# Fitting a helical minibinder to an Impact N-terminal domain

This site posed a problem of mixed chemistry: a strip of greasy side chains ran across the target's helices, flanked by positively charged arginines and lysine. A binder had to cover the strip while placing its own polar groups where they could find partners. The target was an Impact N-terminal domain-containing protein from Saccharomycetales, and the starting design was a 70-residue minibinder.

Target sequence: MNESELLVDRKSKFQGRCCTLTNRTKIDEILQNLLENDKRVRKASHPHMYAWRIGATEQGSSDNGENGAGQRLLTLLHQANVVNVLVIVTRWYGGIPLGSSRFRHISSTAVASLKKGGFLP

Starting binder: EEEEEEEEEEEEEEERAEMLLLFIIIAREQLPARREQAAAAARSGSEEERREALRQVRDQTAKVAELLAQ

This is the structural model for those sequences.
Amino acid sequence: MNESELLVDRKSKFQGRCCTLTNRTKIDEILQNLLENDKRVRKASHPHMYAWRIGATEQGSSDNGENGAGQRLLTLLHQANVVNVLVIVTRWYGGIPLGSSRFRHISSTAVASLKKGGFLP
Amino acid sequence: EEEEEEEEEEEEEEERAEMLLLFIIIAREQLPARREQAAAAARSGSEEERREALRQVRDQTAKVAELLAQ
Repeated sequence: MNESELLVDRKSKFQGRCCTLTNRTKIDEILQNLLENDKRVRKASHPHMYAWRIGATEQGSSDNGENGAGQRLLTLLHQANVVNVLVIVTRWYGGIPLGSSRFRHISSTAVASLKKGGFLP
Repeated sequence: EEEEEEEEEEEEEEERAEMLLLFIIIAREQLPARREQAAAAARSGSEEERREALRQVRDQTAKVAELLAQ
């Protein structure tokens, strides 16, 4: 899976991940494997905010407890015209509220992972 | 109460502006790749490949223009 560098802001940490997705029934397996293989993700406050697209019409998202995160990731995939992808962001809450900056970090780490995966140049 | 609504509106406007800028950057960064795909298709692609590559350049160009117009 393609991973962004860790972004740190006021003790909160963010990391984006993405992979090719062609079958929506694989999402749960991918998330479970992420949790099983990474202790740091299991300890995250929001282990897997995500969005996905398959082709022109299939899509979905999950806030994973961060209200609005999933829709913002899905909007990102639409605006970037990226398909056949699952993008995931992990947040470790640092104790200091970030306001709208949290969505910027969610989007920027998602973009960084998409670039590493070749979905964006 | 009114101060909280004004602050929330200002945060939403700031985020909207930041996201628009991000989307403009992404869309513009995709143009060179679309143009290179069209050039490659013009050199050695099938008719279908050439049409698709030109469509993608046209669509990407329009996307950048739409974002800049907002």

Every structure and outcome here was computed, and none came from an assay. A script chose the mutations, and each mutant was compared with the baseline, meaning the best design up to that point. Residues numbered 70 or below are the binder's, and all higher numbers are the target's. Binder positions 63 and 67 lay on helix 2, and the others discussed lay on helix 1.

## The contact face of helix 1

The first mutant changed glutamate 14 to arginine, glutamate 15 to aspartate and isoleucine 26 to valine. Glu14 had no lasting contact, Glu15 formed a salt bridge with the target's Arg72 and lay against Phe103, and Ile26 touched Ala80 and Leu120. The thing to know about this set is that it greatly weakened the predicted interaction. No reliable bound arrangement emerged. Shorter side chains, or a new positive charge near a basic surface, could have been responsible.

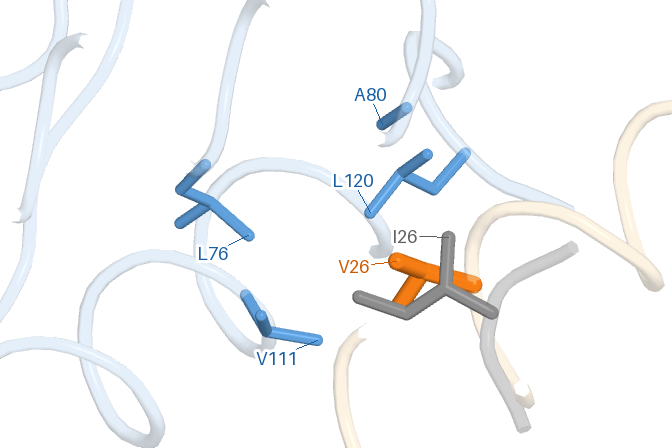
Isoleucine 26 to valine near Leu76, Ala80, Val111 and Leu120, with the old side chain gray, the new one orange and target residues blue. Each close-up shows one of several predicted models, with close polar atoms joined by dashes; a bond that most other predictions lack is treated as absent in the text.

Next came glutamate 15 to glutamine, leucine 22 to lysine and isoleucine 26 to lysine. Glu15 had paired with Arg72, Leu22 had rested on Val111, and Ile26 on Ala80 and Leu120. Judged against the baseline, the modelled hold was far looser, and the binder could not be placed with confidence. Lysines on a greasy strip would probably pay heavily for shedding water.

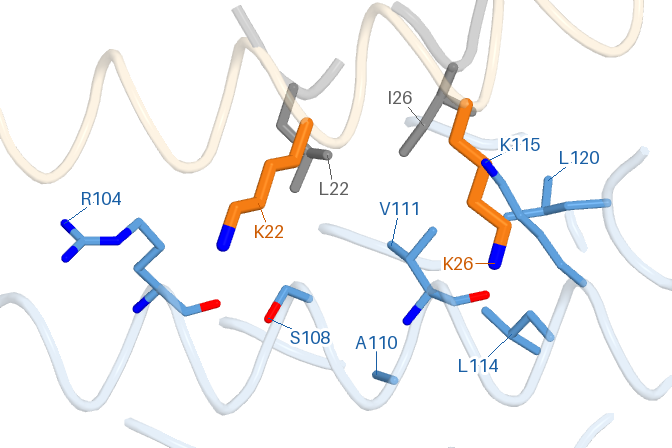
Isoleucine 26 and leucine 22 to lysine, overlaid on the baseline pose near Val111, Lys115 and Leu120.

Another mutant combined glutamate 11 to glutamine, phenylalanine 23 to tryptophan and lysine 63 to valine. Glu11 had grazed Ser100, Phe23 had covered Thr75, Leu76 and Gln79, and Lys63 had hydrogen-bonded to Gln79. Relative to the baseline, the computed interaction was much weaker, with no dependable pose. Tryptophan may have been too bulky, and valine could not supply the hydrogen bond.

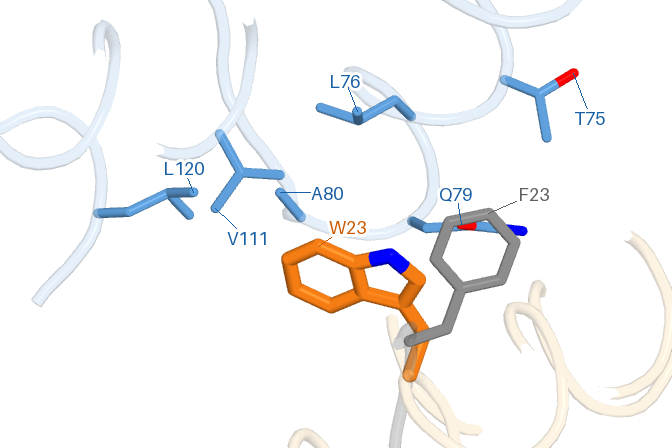
Phenylalanine 23 to tryptophan beside Thr75, Leu76 and Gln79.

Glutamate 15 to lysine, glutamine 30 to tryptophan and lysine 63 to arginine followed. These altered the partners of Arg72 and Gln79, along with Gln30, which hydrogen-bonded to the Ala80 backbone and touched Leu120 and Pro121. With these mutations present, the predicted hold loosened sharply, leaving the placement uncertain. Lysine facing Arg72 plausibly turned attraction into repulsion.

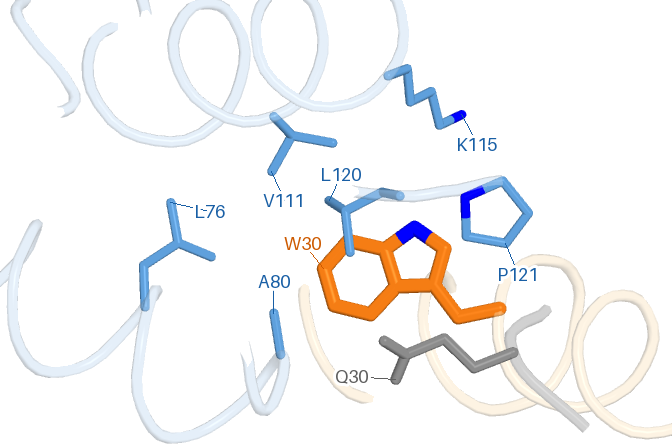
Glutamine 30 to tryptophan near Ala80, Leu120 and Pro121.

## The charged flanks and neighbouring positions

The next mutant carried glutamate 11 to proline, glutamate 18 to leucine and methionine 19 to glutamate. Glu11 had brushed Ser100, Glu18 had formed a salt bridge with Arg104, and Met19 had leaned on Ser107. This combination weakened the predicted interaction. The binder shifted: Pro11 made no lasting contact, Leu18 lay against Arg104 without a charge to pair, Glu19 only grazed Arg72, and Glu15 left Phe103. Losing both the salt bridge and the methionine's packing was a likely cause.

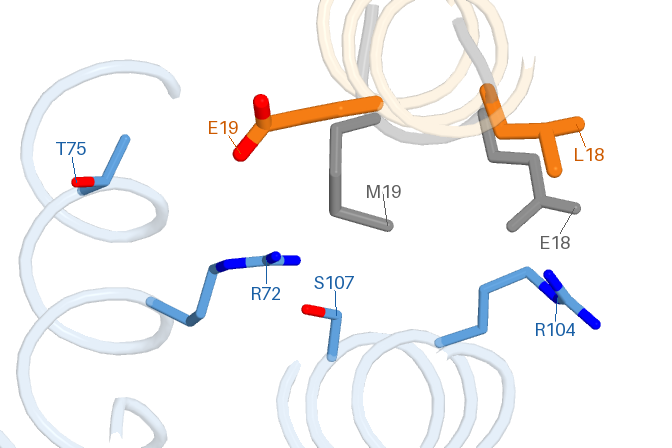
Methionine 19 to glutamate and glutamate 18 to leucine among Arg72, Thr75, Arg104 and Ser107.

At the other end of the site came isoleucine 26 to leucine, glutamate 29 to leucine and glutamine 30 to tyrosine. Ile26 had touched Ala80 and Leu120, Glu29 had paired with Lys115, and Gln30 had bonded to the Ala80 backbone. Against the baseline, the modelled hold was far looser, and no trustworthy complex formed. Extra greasy surface apparently could not replace these polar anchors.

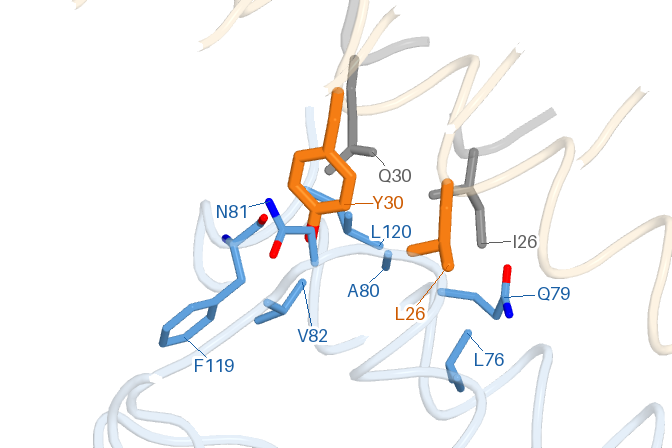
Glutamine 30 to tyrosine and isoleucine 26 to leucine, superimposed on the baseline pose near Ala80, Asn81 and Leu120.

Glutamate 18 to aspartate, isoleucine 26 to alanine and lysine 63 to asparagine shortened the residues that met Arg104, the Ala80 and Leu120 patch, and Gln79, respectively. They made the computed interaction much weaker, with no settled pose. Alanine may have left the patch uncovered, although no mutation was tested alone.

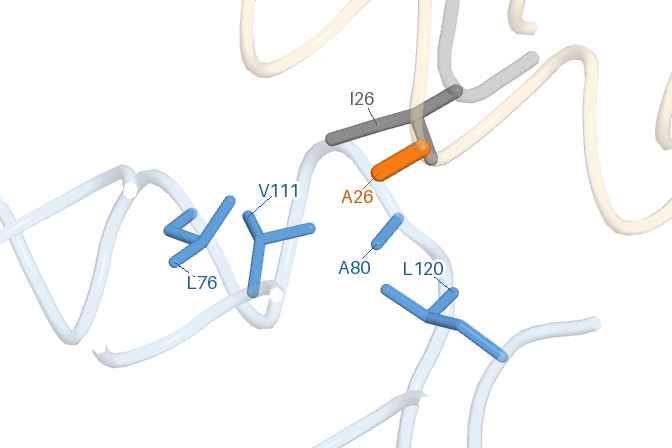
Isoleucine 26 to alanine, overlaid on the baseline pose near Leu76, Ala80, Val111 and Leu120.

Then came glutamate 11 to phenylalanine, glutamate 18 to alanine and leucine 22 to tryptophan. The old residues had skimmed Ser100, paired with Arg104 and rested on Val111, in that order. With this set, the predicted hold loosened greatly and the binder's position became unreliable. Alanine could not form the salt bridge, and tryptophan perhaps crowded Val111.

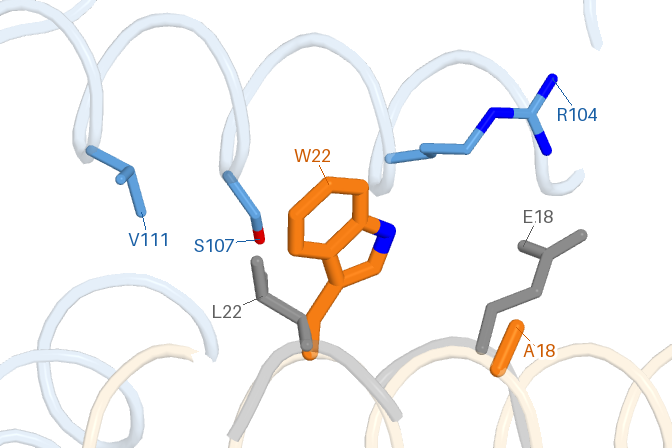
Leucine 22 to tryptophan and glutamate 18 to alanine, superimposed on the baseline pose by Arg104, Ser107 and Val111.

The following mutant had glutamate 15 to histidine, phenylalanine 23 to aspartate and leucine 67 to threonine. Glu15 had met Arg72 and Phe103, Phe23 had covered Thr75, Leu76 and Gln79, and Leu67 had just reached Gln79. These changes severely weakened the predicted interaction, and no credible docking remained. They removed an acid from beside an arginine and put one beside a leucine, both probably costly.

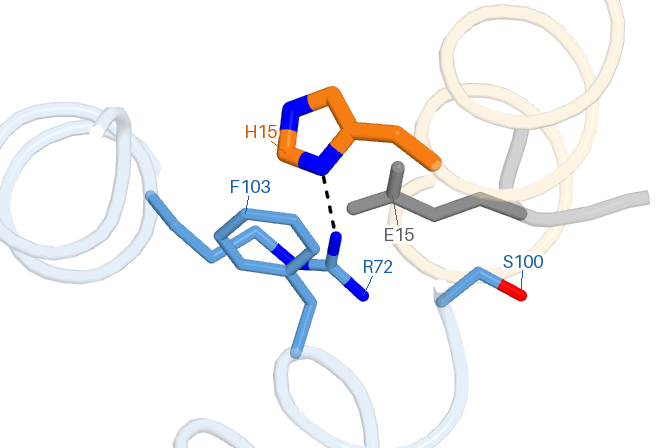
Glutamate 15 to histidine near Arg72, Ser100 and Phe103.

Arginine 28 to leucine, glutamate 36 to arginine and glutamine 37 to arginine changed residues with no persistent target contact. Judged against the baseline, the modelled hold was about the same. The replacements also stayed clear of the target, which probably explained the tolerance. The starting design remained the baseline.

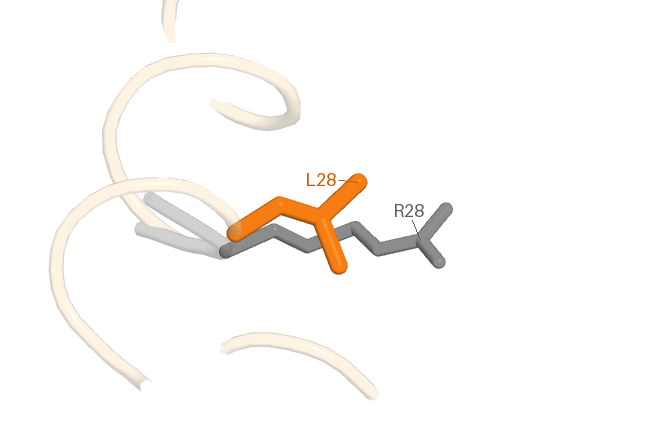
Arginine 28 to leucine, with no target residue close enough to draw.

## The surface around Thr75, Leu76 and Gln79

Glutamate 15 to alanine, glutamate 18 to arginine and phenylalanine 23 to methionine replaced the partners of Arg72 and Arg104 and the ring over Thr75, Leu76 and Gln79. The computed interaction was much weaker than the baseline's, with no convincing pose. Removing both acids and facing Arg104 with another arginine seemed explanation enough, so this said little about methionine.

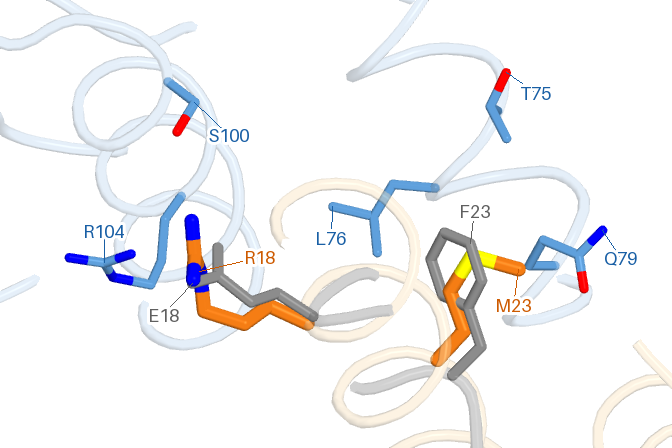
Phenylalanine 23 to methionine and glutamate 18 to arginine, overlaid on the baseline pose near Thr75, Leu76, Gln79 and Arg104.

Glutamate 15 to glutamine, phenylalanine 23 to tyrosine and lysine 63 to asparagine changed the Arg72 partner, the same ring and the hydrogen-bond donor to Gln79. With these present, the predicted hold loosened drastically, and the placement was again doubtful. Glutamine kept glutamate's shape without its charge, while tyrosine's hydroxyl may have lacked room.

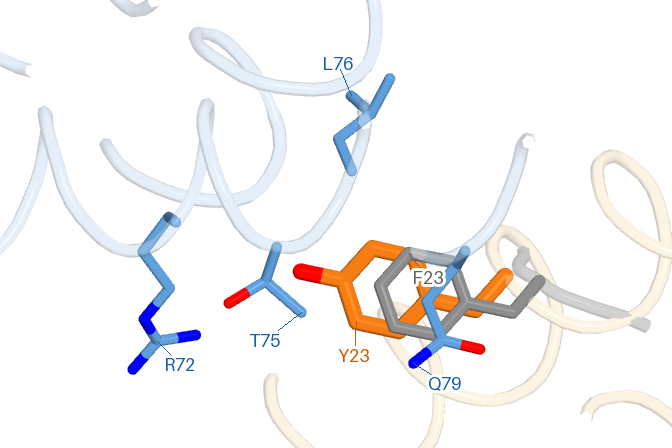
Phenylalanine 23 to tyrosine beside Arg72, Thr75, Leu76 and Gln79.

Next were leucine 22 to glutamine, phenylalanine 23 to leucine and lysine 63 to leucine. Leu22 had touched Val111, Phe23 had spanned Thr75, Leu76 and Gln79, and Lys63 had bonded to Gln79. Together they greatly weakened the predicted interaction, leaving no well-defined complex. Thinner hydrophobic cover and the missing hydrogen bond may both have contributed.

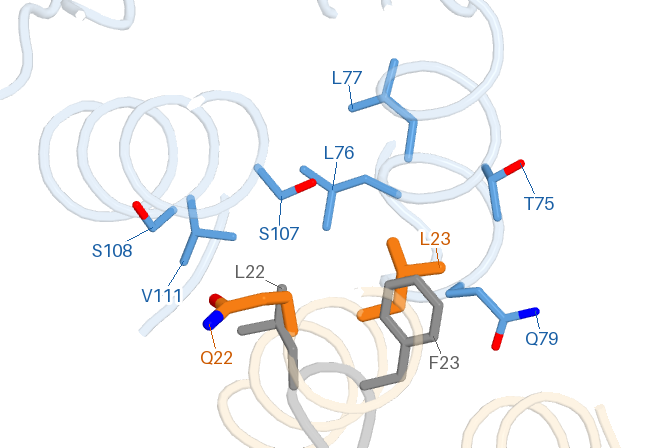
Phenylalanine 23 to leucine and leucine 22 to glutamine, superimposed on the baseline pose near Leu76, Gln79 and Val111.

Another mutant combined glutamate 18 to aspartate, methionine 19 to phenylalanine and phenylalanine 23 to leucine. Glu18 had paired with Arg104, Met19 had touched Ser107, and Phe23 had lain over Thr75, Leu76 and Gln79. Judged against the baseline, the modelled hold was firmer, and this mutant became the new baseline.

Asp18 kept the salt bridge. Phe19 reached Arg72, Thr75 and Leu76 as well as Ser107, while Leu23 retained Gln79. Glu11 gained packing and a backbone hydrogen bond at Ser100, which Glu15 now touched too, though Ile26 left Ala80. In effect, the ring had moved one helical turn, where it seemed to span the site better and perhaps compensated for the smaller Leu23. The credit belonged to the combination.

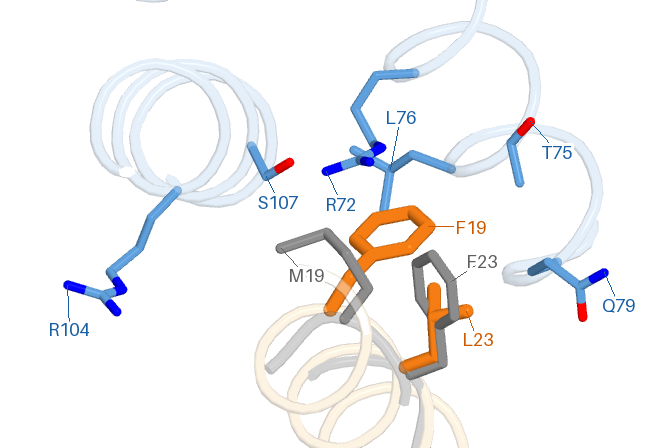
Methionine 19 to phenylalanine and phenylalanine 23 to leucine among Arg72, Thr75, Leu76, Gln79 and Ser107.

From that baseline came phenylalanine 19 to glutamate, leucine 23 to aspartate and glutamine 30 to valine. Phe19 had stretched from Arg72, Thr75 and Leu76 to Ser107, Leu23 had touched Gln79, and Gln30 had met the Ala80 backbone and Pro121. The computed interaction became much weaker, with no reliable pose. Even on this basic target, acids probably could not stand in for the central packing.

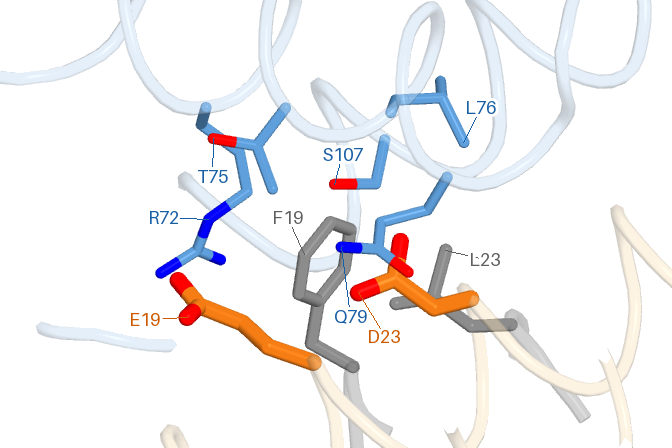
Phenylalanine 19 to glutamate and leucine 23 to aspartate, overlaid on the baseline pose near Arg72, Leu76 and Gln79.

## The Ser100 edge and the Leu120 patch

The next mutant had glutamate 11 to glutamine, glutamate 15 to aspartate and isoleucine 26 to valine. Glu11 had bonded to the Ser100 backbone, Glu15 had met Arg72, Ser100 and Phe103, and Ile26 had rested on Val111 and Leu120. With these mutations, the predicted hold loosened.

Gln11 only skimmed Ser100, and Asp15 kept its salt bridge but lost Phe103. Val26 added Leu76 and Ala80, Leu23 reached Leu76, Leu67 settled against Gln79, and Arg34 bonded to the Asn81 backbone. However, Phe19 lost Leu76 and Ser107, and Gln30 lost Pro121. Those gains apparently did not offset the poorer seating of residues 11 and 19.

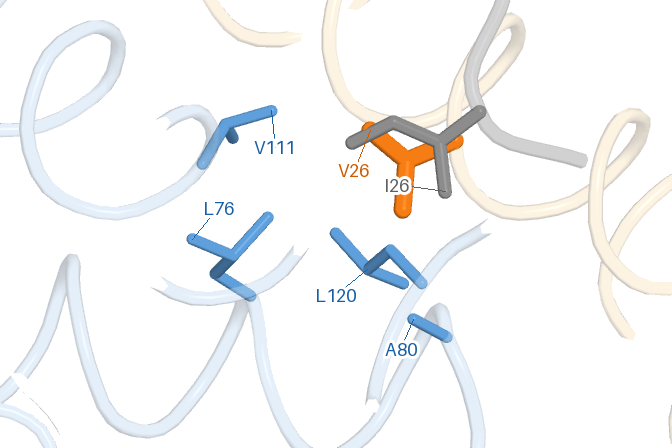
Isoleucine 26 to valine among Leu76, Ala80, Val111 and Leu120.

Glutamate 15 to leucine, leucine 23 to phenylalanine and leucine 67 to isoleucine followed. Glu15 had paired with Arg72, Leu23 had lain against Gln79, and Leu67 had grazed it. This set sharply weakened the predicted interaction, and the binder found no dependable position. The salt bridge was no longer possible, and rings at both 19 and 23 may have competed for space.

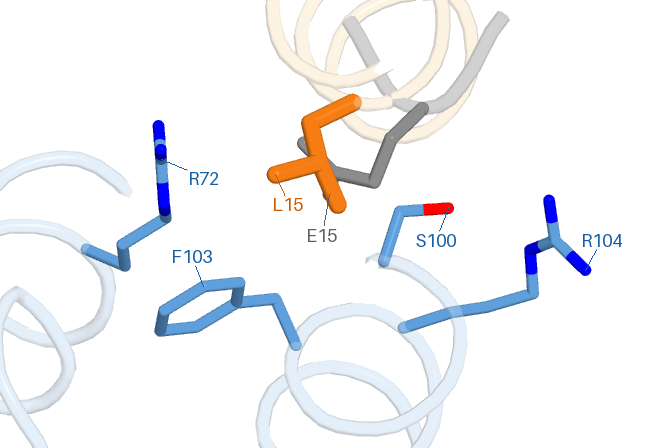
Glutamate 15 to leucine near Arg72, Ser100, Phe103 and Arg104.

Then came glutamate 15 to aspartate, isoleucine 26 to valine and arginine 34 to lysine. Glu15 had met Arg72, Ser100 and Phe103, Ile26 had covered Val111 and Leu120, and Arg34 had no lasting contact. Judged against the baseline, the modelled hold was firmer, and these mutations were kept.

Asp15 retained Arg72 and Ser100 but not Phe103, Val26 kept the same partners, and Lys34 stayed off the target. Asp18 now also nestled against Arg104. These contacts did not clearly explain the gain. Asp15 and Val26 had appeared together in two mutants with weaker predictions, so their value depended on context. Comparison with the closer one, which carried Gln11 and Arg34, suggested that keeping Glu11 mattered, though Lys34 could also have contributed.

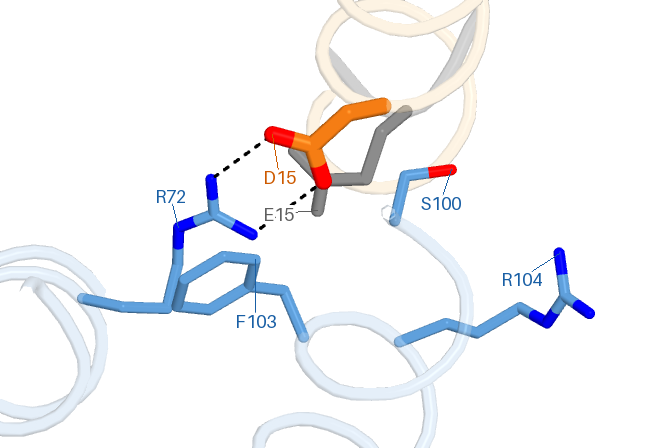
Glutamate 15 to aspartate near Arg72, Ser100, Phe103 and Arg104.

## What this target wants from a binder

That last mutant was the best overall, with a confidently modelled interface and better predicted binding than the start. It carried Asp15, Asp18, Phe19, Leu23, Val26 and Lys34.

Final binder: EEEEEEEEEEEEEEDRADFLLLLIIVAREQLPAKREQAAAAARSGSEEERREALRQVRDQTAKVAELLAQ

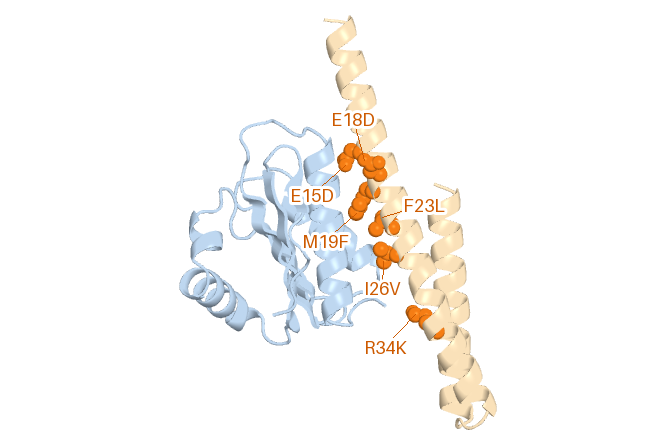
The final complex, with the target pale blue, the binder pale orange and side chains that differ from the start as orange spheres.

The predictions favored a hydrophobic centre on helix 1: an aromatic ring at 19 across Arg72, Thr75, Leu76 and Ser107, leucine at 22 on Ser107 and Val111, leucine at 23 against Gln79, and valine or isoleucine at 26 on Val111 and Leu120.

Around that centre, they favored acids at 15, 18 and 29, facing Arg72, Arg104 and Lys115. Aspartate served at 15 and 18 alongside Phe19 and Leu23. Hydrogen bonds completed the rim, from Glu11 to the Ser100 backbone, Gln30 to the Ala80 backbone and Lys63 to Gln79. Positions 28, 36 and 37 appeared tolerant.

The predictions disfavored mutants that put charges in the centre, neutralized or reversed the acids, or brought larger rings to 22, 23 or 30. Because mutations always came in groups, those warnings applied most firmly to the combinations tested.